The target is a nickel-responsive regulator from Methanosarcinales, or possibly one domain of it.

Target sequence: MEYKHTKHSLLDDQINGLIEAGYYPNRSELMMDALRYLFSKRQDLRLASAIELYQEGKVTLSRATEMAGMICEEFKDVLVEKGLKIRVESLSDEEFNEGLKLIKDIREKR

Starting minibinder sequence: SVDEELIEAAKRFMITLENVFEYHAELEAKGEATEEQREKVARYRKAHAELKEEKDRLERELQ

Predicted complex (target, then binder):
């Protein structure tokens, strides 16, 4: 309702004050800086997100270990302890053929 | 869009191949890589290079 839109927390007032004083150009930049700081202090969040991104296939194992702030063997141990898969040494023929089809599909997009 | 979906699928498949490359590099460093693995990885590297070229081309054309 309308009165919900006019409510401000002390945090909202602090943010607006910093923007008005020129410390940040806008709320989005302030929030991004706060998130960078959060991740710089919270290895548990870096580890949790690295595991999720790796399991989703969005990063390589080496990139995930960099995100987690661990050496590769430590990260692999964490995956094993959680019962999660470590990357395979090869693909099935079906998986590889799907990748070859993808190349063909992109080439024909002209 | 379909073009954006193809680009995302290409990125995901390239990461899958890169994980295989990293595993293979570990085996080579330990002297444990087999000829069969090298032959598979060679084919994967060719596919990766072709996919990257086509993905990059499609990305430029969407700009």
């Amino acid at each position: 309702m309308e009165y919900k839109h006019t409510k401000h927390s002390l945090l909202d007032d602090q943010i607006n004050g910093l923007i008005e004083a020129g410390y940040y150009p806008n709320r989005s930049e302030l929030m991004m800086d706060a998130l960078r700081y959060l991740f710089s202090k919270r290895q548990d969040l870096r580890l949790a997100s690295a595991i999720e991104l790796y399991q989703e296939g969005k990063v390589t194992l080496s990139r995930a270990t960099e995100m987690a702030g661990m050496i590769c063997e430590e990260f692999k141990d964490v995956l094993v302890e959680k019962g999660l898969k470590i990357r395979v040494e090869s693909l099935s023929d079906e998986e590889f053929n799907e990748g070859l089809k993808l190349i063909k599909d992109i080439r024909e997009k002209r | 869009s379909v073009d954006e979906e193809l680009i995302e699928a290409a990125k995901r498949f390239m990461i899958t191949l890169e994980n295989v490359f990293e595993y293979h590099a570990e085996l080579e460093a330990k002297g444990e890589a087999t000829e069969e693995q090298r032959e598979k990885v060679a084919r994967y590297r060719k596919a990766h290079a072709e996919l990257k070229e086509e993905k990059d081309r499609l990305e430029r054309e969407l700009q």

All structures and binding effects described here come from computation, and none has been measured.

## Arg12Phe and Val20Glu

What happens when the binder's first helix takes Arg12Phe and Val20Glu together? Predicted affinity falls. Phe12 rests on the target's Gly57, which the arginine only grazed. Val20 lay against target loop residues Glu89 and Ser90, whereas Glu20 keeps Ser90 and hydrogen-bonds to the backbone of Leu91. The binder's Tyr44 loses its own bond to that backbone, and its Tyr23 leaves Glu89. A carboxylate may be unwelcome beside the acidic Glu89, though either edit could be responsible. The starting design remains the parent sequence, the best so far and the basis for further edits.

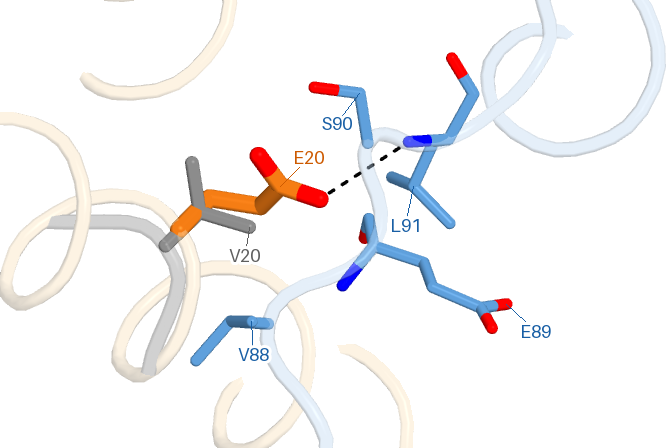
Val20Glu beside target residues Val88 to Leu91, with the old side chain gray, the new one orange and the target's residues blue. These views use one predicted model apiece and draw its polar contacts as dashes; the description keeps to bonds found in a majority of the models.

## Val20Ile and Tyr23Phe

How does the same helix respond to Val20Ile with Tyr23Phe? The mutant ranks about level with the parent sequence, which stays. The larger Ile20 adds the target's Val88 and Leu91 to the valine's contacts, while Phe23 lies against the target's Glu89 as tyrosine did. Both edits could be neutral, or their effects could cancel.

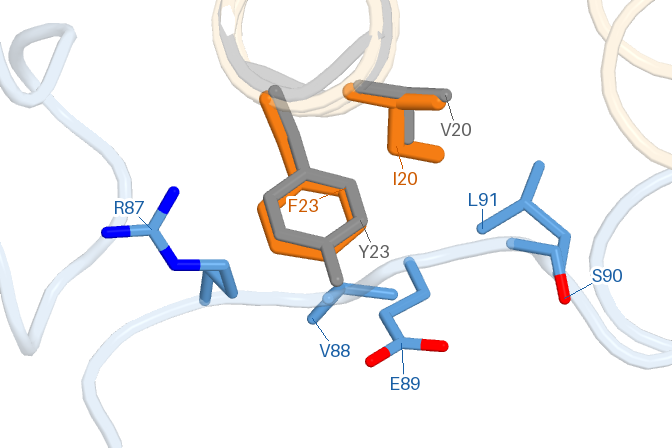
Val20Ile and Tyr23Phe with target residues Arg87 to Leu91.

## Asn19Leu

What does Asn19Leu, in the first helix, do? It is predicted to diminish binding and is dropped. Asn19 sits against the target's Thr60 and hydrogen-bonds to the backbone of Leu61. Leucine cannot make that bond and contacts the target's Ile86 and Val88 instead. The binder's Tyr23 also reaches Val88, but its Ile15 loses target residues Lys58 to Thr60. The asparagine may hold the helix in register with this loop.

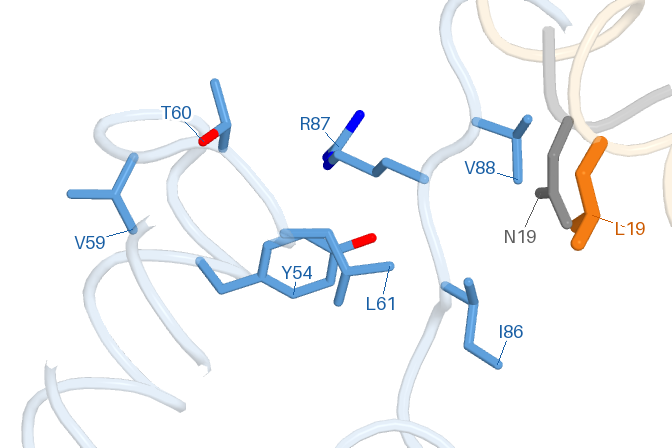
Asn19Leu among target residues including Thr60, Leu61, Ile86 and Val88.

## Arg57Asp

What comes of reversing a charge in the binder's second helix with Arg57Asp? Predicted affinity holds steady, so the edit is not kept. Arg57 lay close to the like-charged Arg110 of the target and hydrogen-bonded to the backbone of Ile106. Asp57 gives up that bond but forms a salt bridge with Arg110, as the binder's Glu54 now does too. The gains and losses may balance.

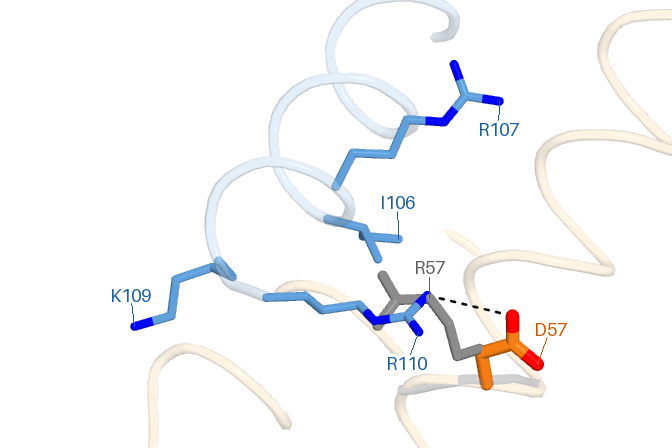
Arg57Asp near the target's Ile106, Arg107, Lys109 and Arg110.

## Asn19Phe

How does an aromatic ring fare at binder position 19, with Asn19Phe? The mutant underperforms in silico and is set aside. Phe19 trades the target's Thr60 and Leu61 for Val80, Ile86 and Val88, and the binder's Ile15 again loses Lys58 to Thr60. Leucine and phenylalanine thus share a pattern, suggesting that new hydrophobic contacts cannot replace the amide's backbone hydrogen bond.

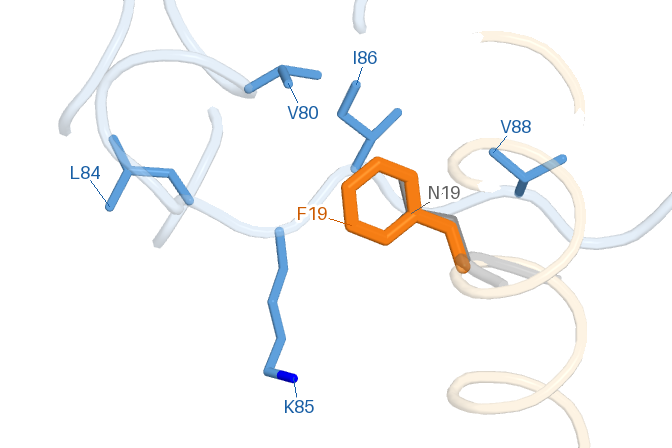
Asn19Phe with the target's Val80, Ile86 and Val88, the old binder laid onto the new pose.

## Phe13Gln

What follows from Phe13Gln in the binder's first helix? The mutant ranks worse, and Phe13 stays. The ring spans the target's Leu91, Phe96 and Gly99, where a loop leads into a helix, but glutamine touches only Gly99. Having no side chain, glycine leaves room for a broad ring, and a slimmer, polar residue probably covers the surrounding hydrophobic surface poorly.

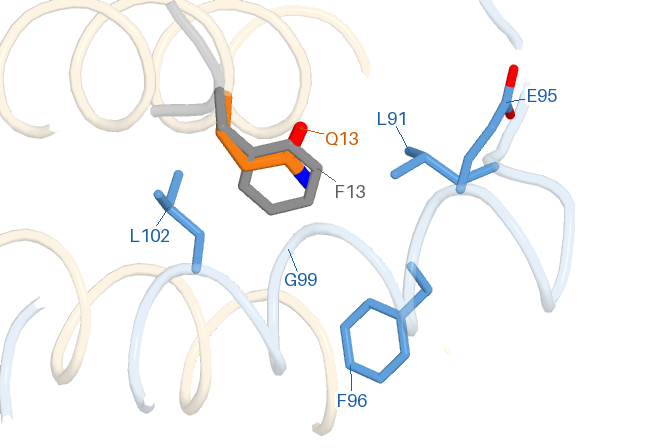
Phe13Gln facing target residues including Leu91, Phe96 and Gly99.

## Val20Ile

What does Val20Ile do on its own? Predicted affinity rises, and this mutant becomes the parent sequence. With one more carbon than valine, Ile20 extends along the target loop from Val88 to Leu91, plausibly burying more nonpolar surface. The binder's Tyr23 gains the target's Arg87, and its Glu26, which began paired with the target's Lys76, forms a salt bridge with Arg87. The binder's Phe13 does slip off Phe96. In hindsight, Tyr23Phe seems to have offset this benefit in the earlier pairing.

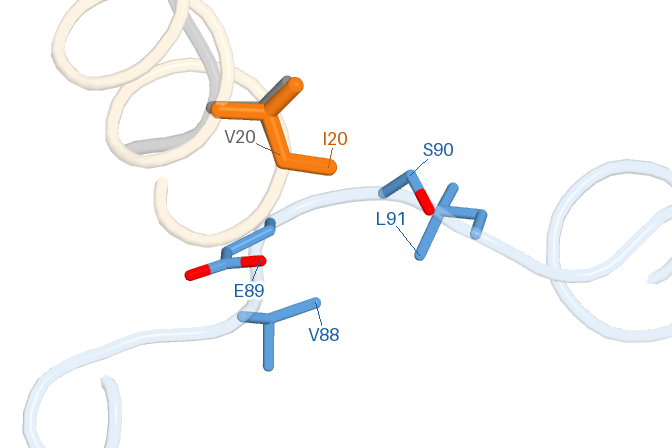
Val20Ile alongside the target's Val88, Glu89, Ser90 and Leu91.

## Glu61Met

Does Glu61Met, near the end of the binder's second helix, change anything? The ranking barely moves, and the edit is left behind. In the current parent sequence Glu61 only brushes the target's Arg110, and methionine only brushes Lys109. Although the binder's Phe13 picks up the target's Leu102, position 61 itself appears peripheral.

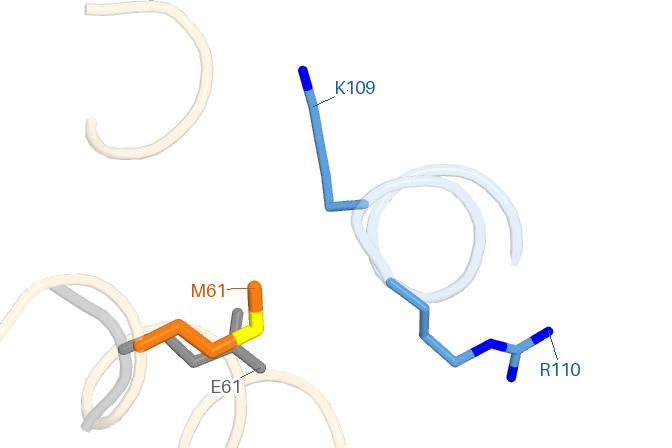
Glu61Met near the target's Lys109 and Arg110.

## Ile15Met and Tyr23Phe

How do Ile15Met and Tyr23Phe play out together in the first helix? Predicted affinity falls sharply, and neither is kept. Ile15 nestles against the target loop from Gly57 to Thr60, whereas the flexible Met15 finds no stable contact. Phe23 keeps the target's Glu89 but loses Arg87, and the binder's Glu22 loses its hydrogen bond to Thr60. A compact, branched side chain may fit that loop better than methionine, though the missing tyrosine hydroxyl could contribute too.

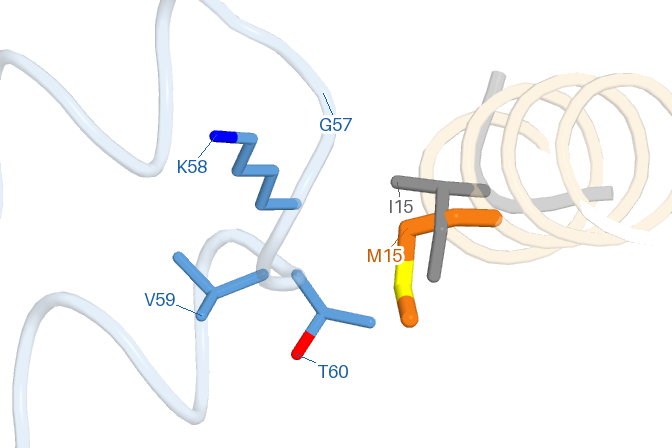
Ile15Met beside target residues Gly57 to Thr60.

## Ile15Val and His24Phe

And if the first helix takes Ile15Val with His24Phe? The mutant performs much like the parent sequence in silico and does not replace it. Val15 preserves isoleucine's contacts with target residues Gly57 to Thr60, while neither residue at binder position 24 engages the target consistently. Valine and isoleucine both branch close to the backbone, which supports the idea that shape matters at position 15.

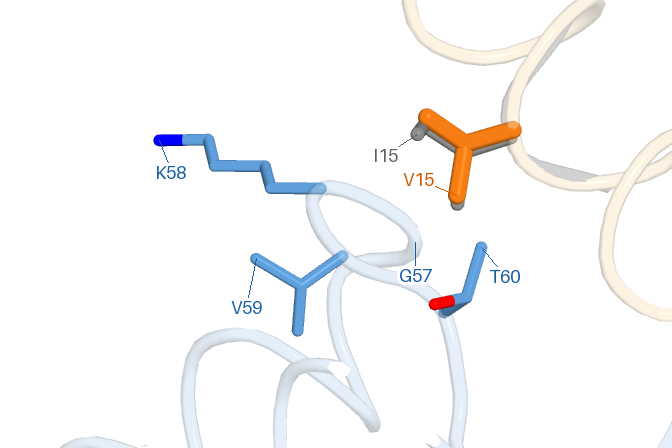
Ile15Val with the target's Gly57, Lys58, Val59 and Thr60.

## Leu51Glu and Glu54Asp

What is the effect of Leu51Glu and Glu54Asp in the binder's second helix? The pair is predicted to boost binding, and both edits join Ile20 in the parent sequence. Leu51 lay against the target's Leu102 and Ile103. Glu51 keeps Ile103 and forms salt bridges with Arg107 and Arg110. The shorter Asp54 lets go of the target's Ile106, retains the bridge to Arg107 and adds Arg110.

Elsewhere, the binder's Leu6 and Ala10 now contact Leu102, its Phe13 exchanges Leu91 for Phe96, and its Glu50 loses a bridge to Arg107. Clustered acids likely suit this basic end of the target, but neither edit can be credited alone.

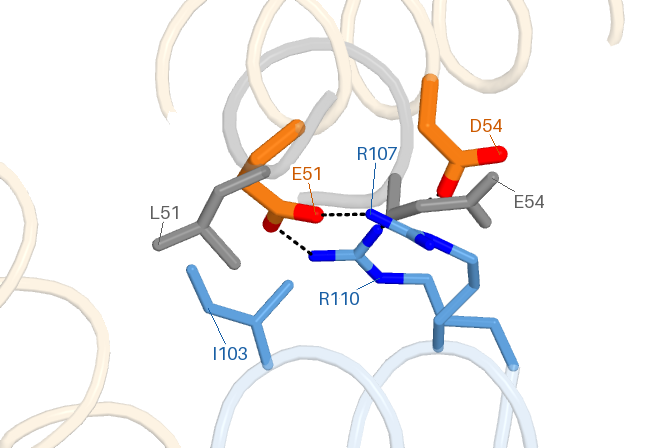
Leu51Glu and Glu54Asp with the target's Ile103, Arg107 and Arg110, the old binder laid onto the new pose.

## Tyr23Asp

Where does Tyr23Asp, in the first helix, leave the design? It ranks far worse and is discarded. Tyrosine lay against the target's Arg87 and Glu89, whereas aspartate touches Val88 and hydrogen-bonds to the backbone of Glu89. The far end of the helix shifts too, as the binder's Leu6, Ala9 and Ala10 all lose the target's Leu102. Removing the ring and placing an acid near Glu89 may disturb how the whole helix sits.

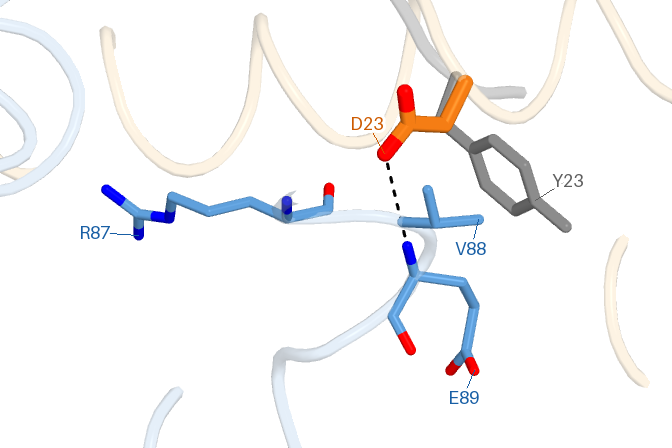
Tyr23Asp beside the target's Arg87, Val88 and Glu89.

## Ala9Tyr and Arg43Phe

What about an aromatic in each binder helix, with Ala9Tyr and Arg43Phe? The mutant underperforms badly in silico, so both edits are dropped. Each ring keeps its predecessor's partner on the target, Leu102 for Tyr9 and Phe96 for Phe43. Despite some new contacts along the first helix, the binder's Ala10 loses Leu102, and its Glu51 and Asp54 lose their bridges to Arg110. Added bulk may push the binder out of position, but which ring matters is unresolved.

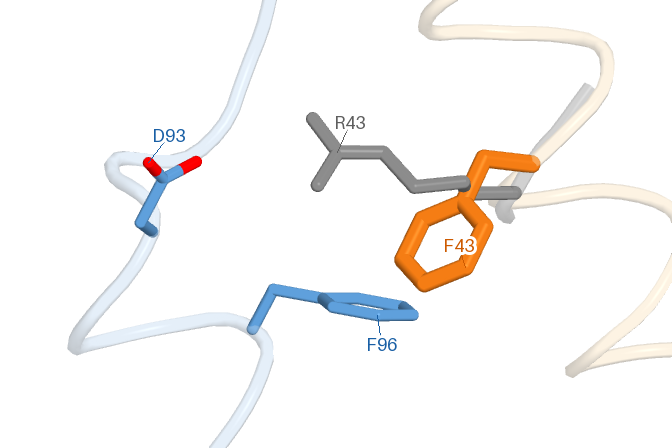
Arg43Phe near the target's Asp93 and Phe96.

## Glu26Gln

What happens when Glu26Gln removes a charge from the first helix? Predicted affinity falls, and the glutamate stays. Glu26 forms a salt bridge with the target's Arg87, while Gln26 merely skims Lys76. Because the two side chains are nearly the same size, the lost charge is the likely cause.

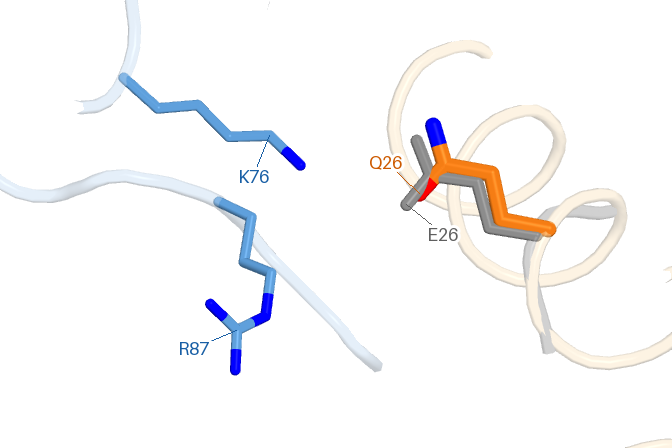
Glu26Gln with the target's Lys76 and Arg87.

## Arg12His

How does Arg12His, also in the first helix, compare? Predicted binding is essentially unchanged, and the parent sequence stands. Arg12 hardly reaches the target's Glu56 and Gly57, while histidine settles against Gly57. The binder's Phe13 regains the target's Leu91 and its Glu22 draws against Ser62, yet these additions bring no evident advantage.

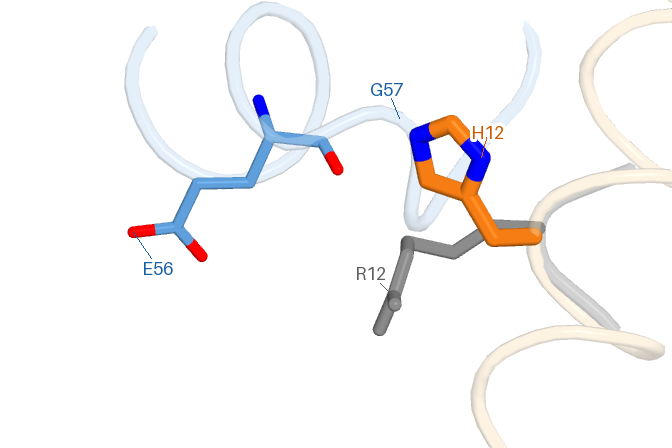
Arg12His near the target's Glu56 and Gly57.

## Ile20Ser and Glu22Ile

What results from Ile20Ser with Glu22Ile in the first helix? The mutant ranks far below the parent sequence and is not carried forward. It cannot be placed on the target reliably, so its contacts are unknown. Serine is too small to reproduce Ile20's coverage of target residues Val88 to Leu91, and isoleucine cannot make Glu22's hydrogen bonds to the target's Thr60 and Ser62. Either loss, or both, could explain the result.

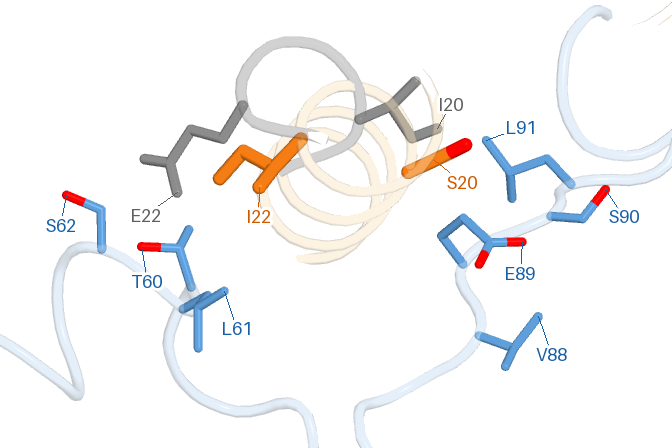
Ile20Ser and Glu22Ile with target residues Thr60 to Ser62 and Val88 to Leu91.

## Asp3Glu and Glu22Leu

How does the first helix take Asp3Glu with Glu22Leu? Predicted affinity falls steeply, and both edits are rejected. Glu3 still makes a salt bridge, with the target's Arg110 in place of Lys109. Leu22 has no lasting contact where glutamate bonded to the target's Thr60 and Ser62. The binder's Ile15 also loses Gly57, and its Glu26 loses Arg87. Both mutants with a hydrophobe at position 22 fare very poorly, which points to those hydrogen bonds, although neither isolates the change.

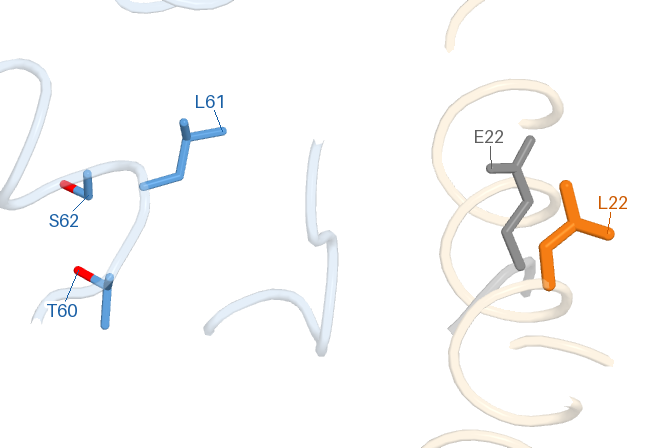
Glu22Leu facing the target's Thr60, Leu61 and Ser62.

## Leu6Gln

What does Leu6Gln do near the start of the first helix? It is predicted to diminish binding greatly, so Leu6 stays. Glutamine keeps leucine's contacts with the target's Leu102 and Ile106 and even adds a hydrogen bond to Lys109. Other contacts rearrange, with binder residues Ala9, Ile20 and Glu22 losing Leu102, Val88 and the hydrogen bond to Thr60, respectively. Burying an amide against hydrophobic side chains probably costs more than the new bond returns.

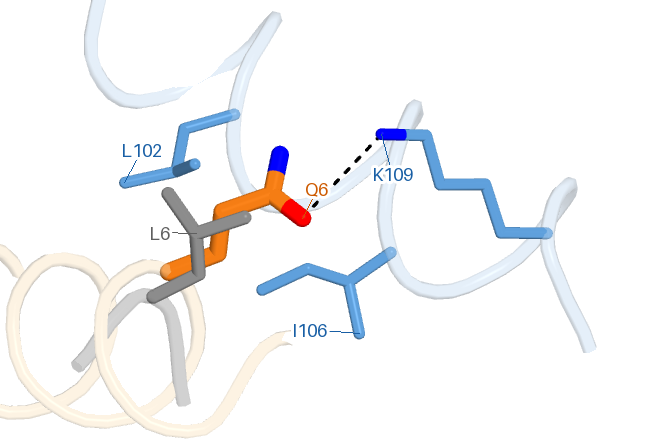
Leu6Gln with the target's Leu102, Ile106 and Lys109.

## The resulting design

The best design overall carries Val20Ile, Leu51Glu and Glu54Asp. It ranks better than the starting design, and its interface is predicted with confidence.

Final binder sequence: SVDEELIEAAKRFMITLENIFEYHAELEAKGEATEEQREKVARYRKAHAEEKEDKDRLERELQ

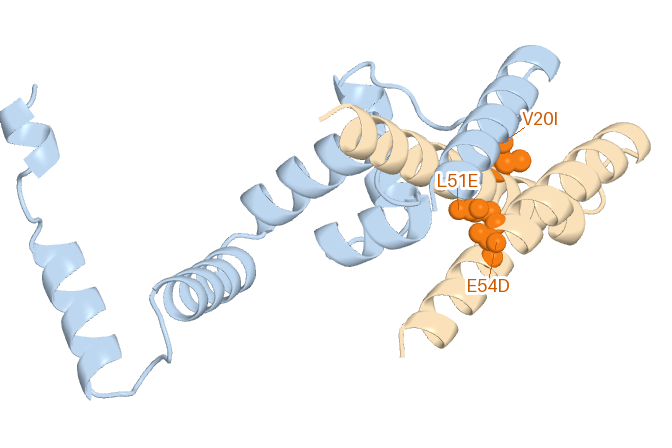
The whole final complex, with the target pale blue, the binder pale orange and the side chains that differ from the start as orange spheres.

Along the target helix from Phe96 to Ile106, the predictions favor hydrophobic binder residues, notably Leu6 and Phe13, and possibly a small one at position 9. For the target's Arg107 and Arg110, they favor acids at binder positions 51 and 54, tested as a pair.

Target residues Gly57 to Ser62 appear to want a branched isoleucine or valine at binder position 15, with Asn19 and Glu22 supplying hydrogen bonds. The target loop from Arg87 to Leu91 is best served by the binder's Ile20, Tyr23 and negatively charged Glu26. Binder positions 12, 24, 57 and 61 seem more tolerant.

The predictions argue against hydrophobes at binder positions 19 and probably 22, glutamine at 6, 13 or 26, and aspartate at 23. Methionine at 15, polar residues at 20 and added rings at 9 and 43 are also suspect, though each was tried only alongside another edit.